# Fitting a nanobody to a helical patch on an NlpC/P60 peptidase

How does a binder grip a surface where small and greasy side chains lie beside charged ones? It must cover the nonpolar area while leaving the polar groups with partners or access to water. That is the problem posed by this site, made of helices and adjoining loops, on a putative phage cell wall peptidase of the NlpC/P60 family from Pseudomonadota. All structures and binding outcomes here are computed predictions, not assay results.

The target sequence is: MKTADIVAAARELIDTPFRHQGRAPGVGVDCAGVFVLVCRAFGLPVEDEPAYGRNPYKGLLVQCIDRQPFLARVPKDDAREGDVLLMKFEGAPQHIAIHAGETMIHSYEHAGSVVEHRISSMWRARIVHVYRFEGTL

The starting nanobody is: EVQLVESGGGLVQPGGSLRLSCVGSGRFSALKLTGWYRQAPGQEPEFLARITSSGSASYADSVKGRFTISRDLAKSTVYLQMDYLKPEDTAVYYCNARYAFLGSQAWGQGTQVTVSS

Folding the sequences together gives this model.
């Protein structure tokens, strides 16, 4: 699996409406839904935790991502195309994006849909952890 | 929608080899994913191998080192080379494809592989 394939799969979700706990391309996805659907496209044994947002201070999203056997944490300064960005909102790590080089792809509630935009310094400051798919170039 | 036709199945002795072919009609070069699954009677379908439009191949642990997926865009064909076949490899083998990574899957009709002495 190449990093470009991960990004291409994530880009297929662009304009899918935001929907809490959504896992349906074109119909509705939340932030973790982007990650889960990309994993499923490549046959990765992803464990899904759709209720991660109900109690963000319990760290359910971090625990879910840390348990994935096909991901490894990498230093935040090494983030690159294809990486999974775990981000904080309101002091808790409750958001996920896919790194696409100069941009990121995510289902962003305030945007109402899956969008791709530049990773500004404000967005970089939200990054808590970076995860890399094993076996990517 | 792509239409897929498998061929190359048959009876083979343990330790033998077979090469399966899957010919696709339609815009074969536009497929994002193509792959192979198998199903033995009374069992769930099993993923075997997948190749992406970028040429990246992946395999199930049960067949790594014995099976090789490849494609020939000029012939609109995906191959599964199966070496060191075992009786446990006996199944109907299905070709599978998608035009989008996150899209609906198309399936062939299947080809029988029987590994028996």

Residues are numbered sequentially along each chain, not by an antibody scheme. Each variant is made from, and compared with, the current lead, initially the starting nanobody.

## S56G + L102F

The binder's Ser56, in CDR2, rests against target Met1 and hydrogen-bonds to its backbone. Its Leu102, in CDR3, touches target Leu13 and Leu37 and makes a backbone hydrogen bond to Glu12. What happens with glycine at 56 and phenylalanine at 102?

Predicted binding is stronger, and this variant becomes the current lead. Gly56 only grazes the target, while Phe102 keeps leucine's contacts and also packs against target Ala9, Glu12, Pro25 and Ala41. Framework Phe47 now meets target Gly43. The Phe102 ring probably fills the nonpolar patch better, although either substitution could contribute.

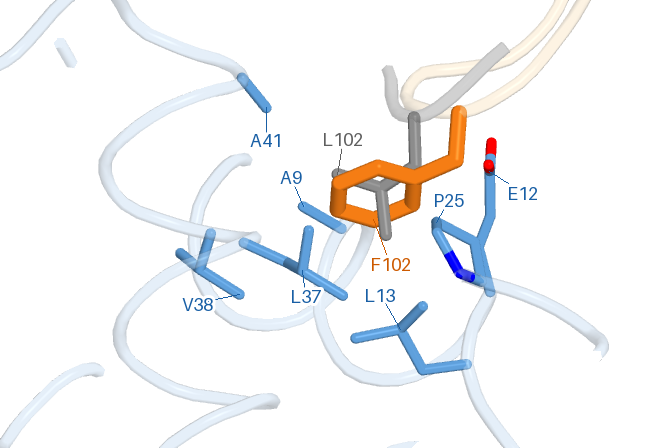
L102F is shown with the old side chain gray, the new one orange, and target residues including Leu13, Pro25 and Leu37 blue. Dashes in these pictures mark polar contacts in a single prediction; the text follows the consensus of the predictions, so the two can differ.

## G56A + S58R

In CDR2, Gly56 skims target Met1, Lys2 and Asp5, and Ser58 hydrogen-bonds to the backbone of target Phe42. How do the larger alanine and arginine fare?

Predicted affinity decreases. Ala56 meets target Met1, and Arg58 keeps serine's bond while reaching Gly43 and Leu44. However, binder Phe47 leaves Gly43 and binder Arg50 shifts its contacts, so the additions may come at their neighbors' expense.

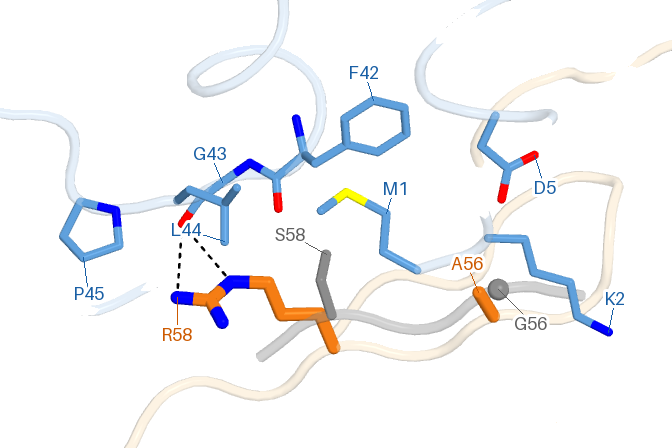
G56A + S58R appears with target Met1, Phe42, Gly43 and Leu44.

## S54W + G56N

The binder's Ser54 hydrogen-bonds to target Asp5 and, through its backbone, to Lys2; Gly56 brushes both. What do tryptophan and asparagine do here?

They are predicted to weaken binding greatly. No reliable bound arrangement emerges, so new contacts cannot be read. Crowding of this CDR2 turn is one plausible cause.

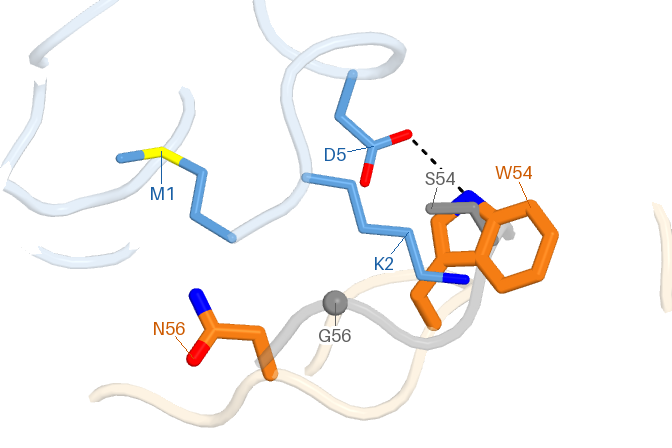
S54W + G56N is drawn beside target Met1, Lys2 and Asp5.

## A100N + F101W

In CDR3, Ala100 hardly reaches target Glu12. Phe101 lies against target Ala8, Ala9, Glu12, Ala41 and Phe42, its backbone bonded to Glu12. What follows from asparagine at 100 and a larger ring at 101?

The pair is disfavored by the calculation. Asn100 remains peripheral, while Trp101 trades target Ala41 for Asp5. The indole may fit less neatly, but its effect is not isolated.

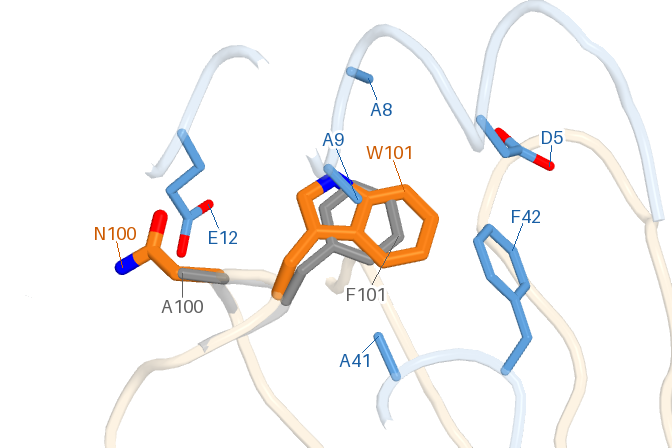
A100N + F101W is shown near target Asp5, Ala8, Glu12 and Phe42.

## T52Q + F101A

Thr52, in CDR2, hydrogen-bonds to target Asp5 and touches Phe42, which binder Phe101 also contacts. What if the first lengthens to glutamine and the second shrinks to alanine?

Predicted binding is far weaker, and the nanobody cannot be placed with confidence. Alanine presumably leaves the helix face uncovered, and glutamine may also disturb the bond to Asp5.

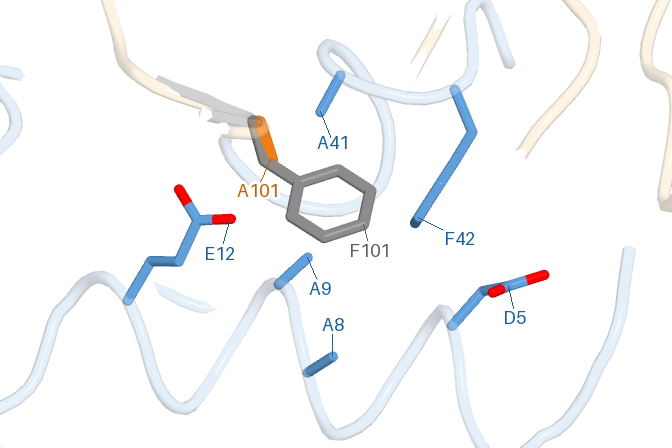
F101A appears with target Ala8, Ala9, Glu12 and Phe42.

## G56D + F101G

The binder's Gly56 lightly touches target Lys2 and Asp5, while its Phe101 covers target Ala8 and Ala9. How does binding respond to aspartate at 56 and glycine at 101?

Predicted affinity decreases sharply, leaving no trustworthy model of the complex. Glycine removes the ring and probably loosens CDR3; aspartate's share is unknown.

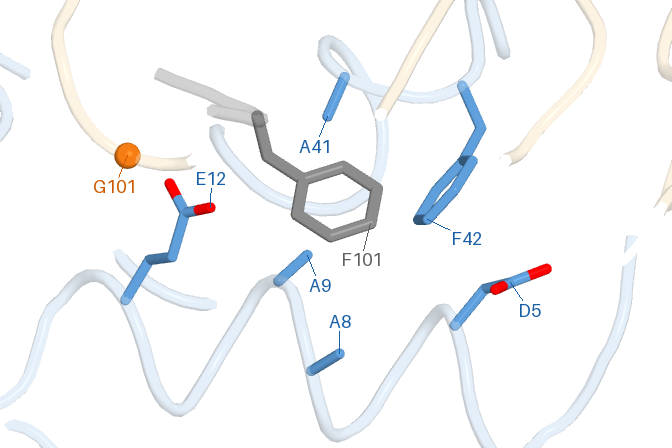
F101G is laid onto the earlier design's pose beside target Ala8, Ala9 and Phe42.

## R50Y + F102T

Arg50, in CDR2, bonds to the backbone of target Arg40 and Ala41 and leans on Ala41 and Phe42. Binder Phe102 covers the patch around target Leu13 and Leu37. What comes of tyrosine at 50 and threonine at 102?

The calculation strongly disfavors this variant and finds no dependable placement. Threonine is probably too short and polar for the patch, although this pair alone cannot separate the two effects.

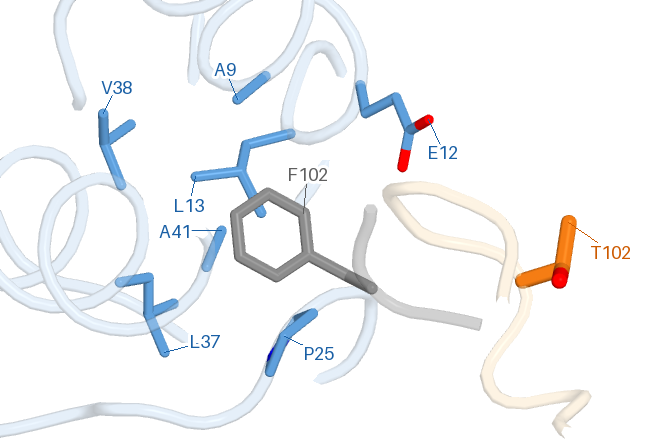
F102T is superimposed on the earlier design's pose near target Leu13, Pro25 and Leu37.

## G55V + A100D

The binder's Gly55 and Ala100 make only glancing contact, with target Lys2 and Glu12 respectively. What do valine and aspartate bring to these edge positions?

Predicted binding is much weaker. Val55 makes no lasting contact, while Asp100 presses against target Glu12. Repulsion between the two carboxylates is a likely cause, and valine may also strain the CDR2 turn.

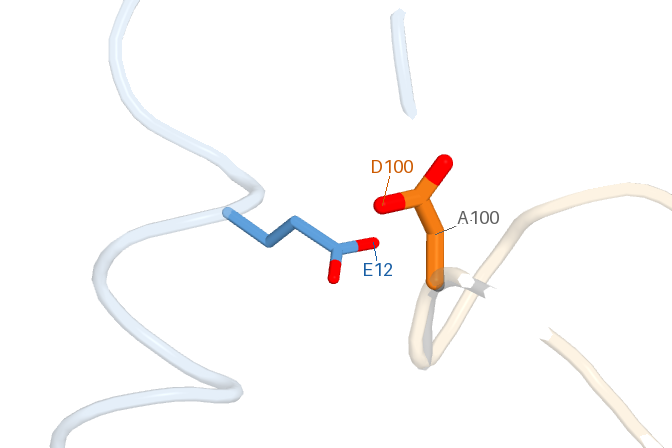
A100D is drawn next to target Glu12.

## G55S + F102G

The binder's Gly55 grazes target Lys2, whereas its Phe102 spans target Leu13, Pro25 and Leu37. What results from serine at 55 and glycine at 102?

Predicted affinity decreases steeply, and no convincing complex forms in the model. Losing the ring's nonpolar packing seems the simplest explanation.

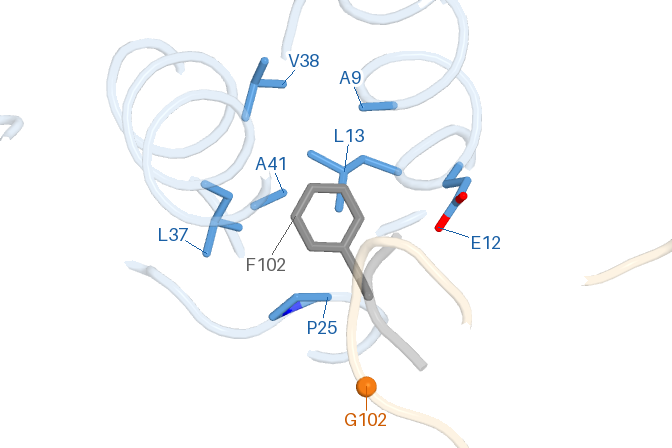
F102G is shown among target Ala9, Leu13, Pro25 and Leu37.

## G56S + F102P

The binder's Gly56 sits lightly by target Met1, and its Phe102 combines ring packing with a backbone bond to target Glu12. What if serine returns to 56 and proline enters at 102?

This pair is predicted to weaken binding severely, with the bound geometry left uncertain. Proline has neither an aromatic ring nor a backbone NH, so it could forfeit both interactions.

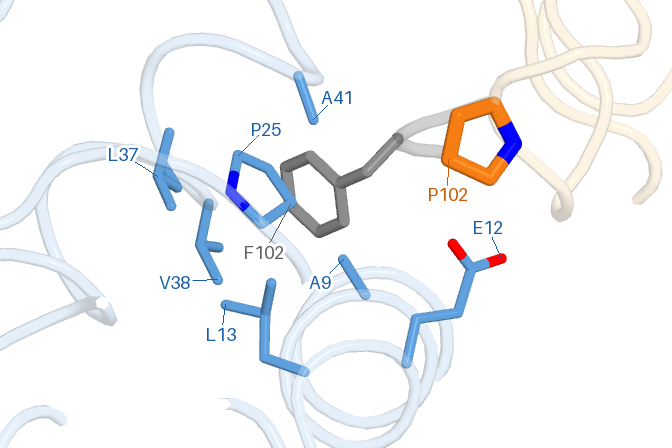
F102P is overlaid on the earlier design's pose with target Glu12, Leu13 and Leu37.

## L33F + F101L

Leu33, in CDR1, just reaches target Ala41, one of the residues beneath binder Phe101. What happens when leucine and phenylalanine trade places?

The swap is heavily disfavored by the calculation, which yields no credible pose. Leucine may be a poor substitute for a flat ring at 101, or Phe33 may crowd the interface.

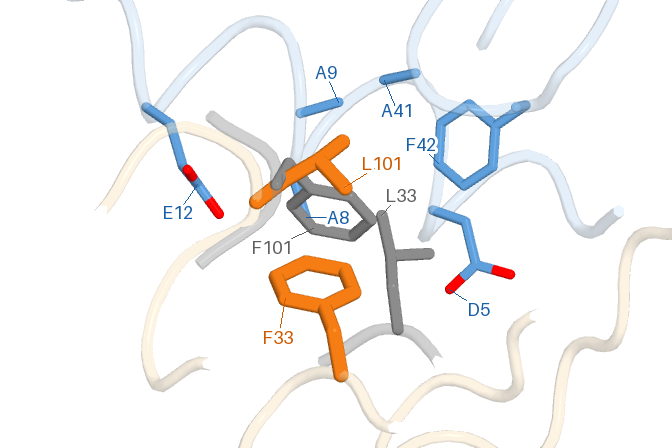
L33F + F101L appears beside target Ala8, Ala9, Ala41 and Phe42.

## R50Y + F101Y

The binder's Arg50 bonds to the backbone of target Arg40 and Ala41, and its Phe101 rests on the alanine-rich surface nearby. How does tyrosine at both positions compare?

Predicted binding is essentially unchanged, and the current lead stays. Tyr101 keeps most of phenylalanine's contacts, Tyr50 lies against target Phe42, and binder Arg98 picks up a bond to the Ala41 backbone. Arg50 thus appears replaceable, which points to threonine as the main problem in R50Y + F102T.

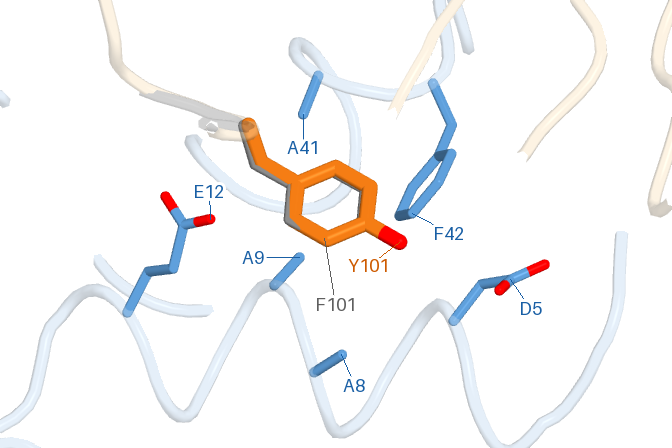
F101Y is drawn with target Ala8, Ala9, Glu12 and Phe42.

## G56E + S58D

The binder's Gly56 skirts target Lys2, and its Ser58 bonds to the backbone of target Phe42. What is the effect of making both acidic?

Predicted binding is far weaker. Glu56 forms a salt bridge with target Lys2, but Asp58 has no stable contact, binder Phe47 leaves Gly43, and binder Arg50 exchanges its bonds to Arg40 and Ala41 for bonding to Phe42. The salt bridge apparently cannot repay these disruptions.

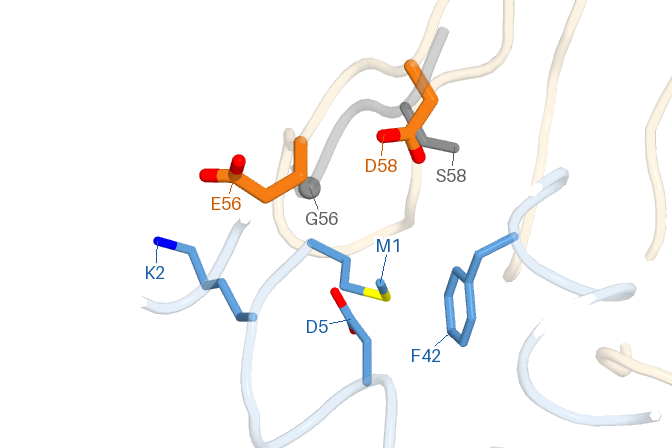
G56E + S58D is shown with target Met1, Lys2, Asp5 and Phe42.

## R50I + G55D

The binder's Arg50 hydrogen-bonds to the end of a target helix and touches Phe42, while its Gly55 brushes target Lys2. What do isoleucine and aspartate change?

Predicted affinity increases greatly, making this variant the current lead. Ile50 sits against target Phe42, as binder Ser58 now does too. Asp55 only grazes Lys2. A compact nonpolar side chain may suit Phe42, and aspartate may feel the lysine's charge, but the contacts do not fully explain so large a gain.

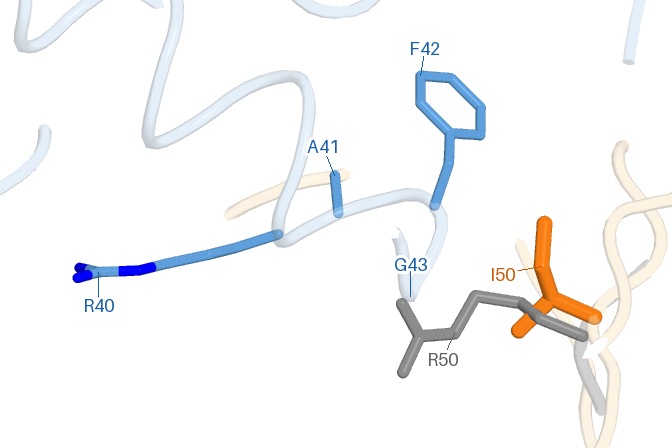
R50I appears beside target Arg40, Ala41, Phe42 and Gly43.

## S54D + S58G

The binder's Ser54 bonds to target Lys2 and Asp5, and its Ser58 both bonds to and lies against target Phe42. How do aspartate at 54 and glycine at 58 perform?

They are predicted to weaken binding. Asp54 keeps the backbone bond to Lys2 but puts a negative charge near Asp5, and Gly58 gives up Phe42. Repulsion and lost contact probably both contribute.

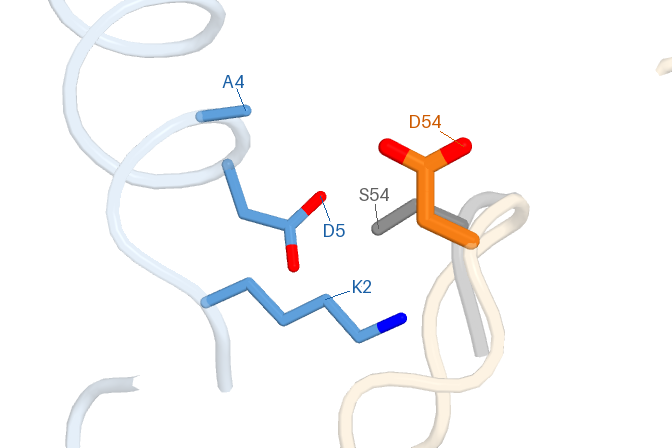
S54D is drawn near target Lys2, Ala4 and Asp5.

## The design with R50I + G55D + S56G + L102F

The best design overall has a confidently modelled interface and much stronger predicted binding than the start. Its sequence is: EVQLVESGGGLVQPGGSLRLSCVGSGRFSALKLTGWYRQAPGQEPEFLAIITSSDGASYADSVKGRFTISRDLAKSTVYLQMDYLKPEDTAVYYCNARYAFFGSQAWGQGTQVTVSS

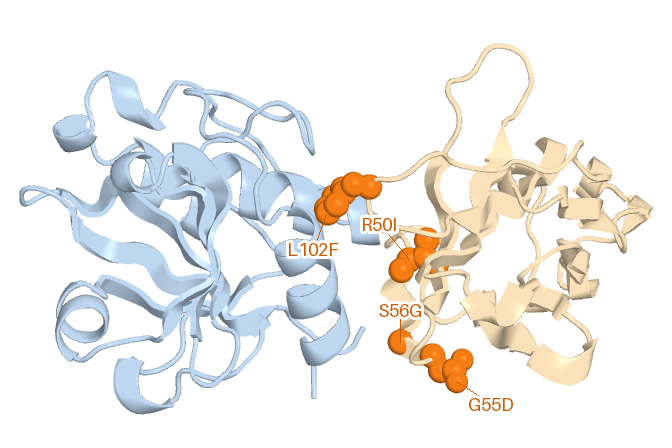
The whole complex shows the target in pale blue and the binder in pale orange, with side chains that differ from the start as orange spheres.

The predictions favor two neighboring aromatic rings in CDR3: phenylalanine, or possibly tyrosine, at 101 over target Ala8 and Ala9, and phenylalanine at 102 against Leu13, Pro25 and Leu37. Both bond to target Glu12 through their backbones.

In CDR2, they favor Ile50 against target Phe42, together with Asp55 and Gly56. Small hydroxyl side chains supply hydrogen bonds, Thr52 and Ser54 to target Asp5 and Ser58 to the Phe42 backbone, while framework Phe47 covers target Gly43.

The calculations disfavor variants with small residues at 101 or 102, bulk at 54, charge at 58, or acids facing target Asp5 and Glu12. Because the substitutions come in pairs, each single-position preference remains an inference.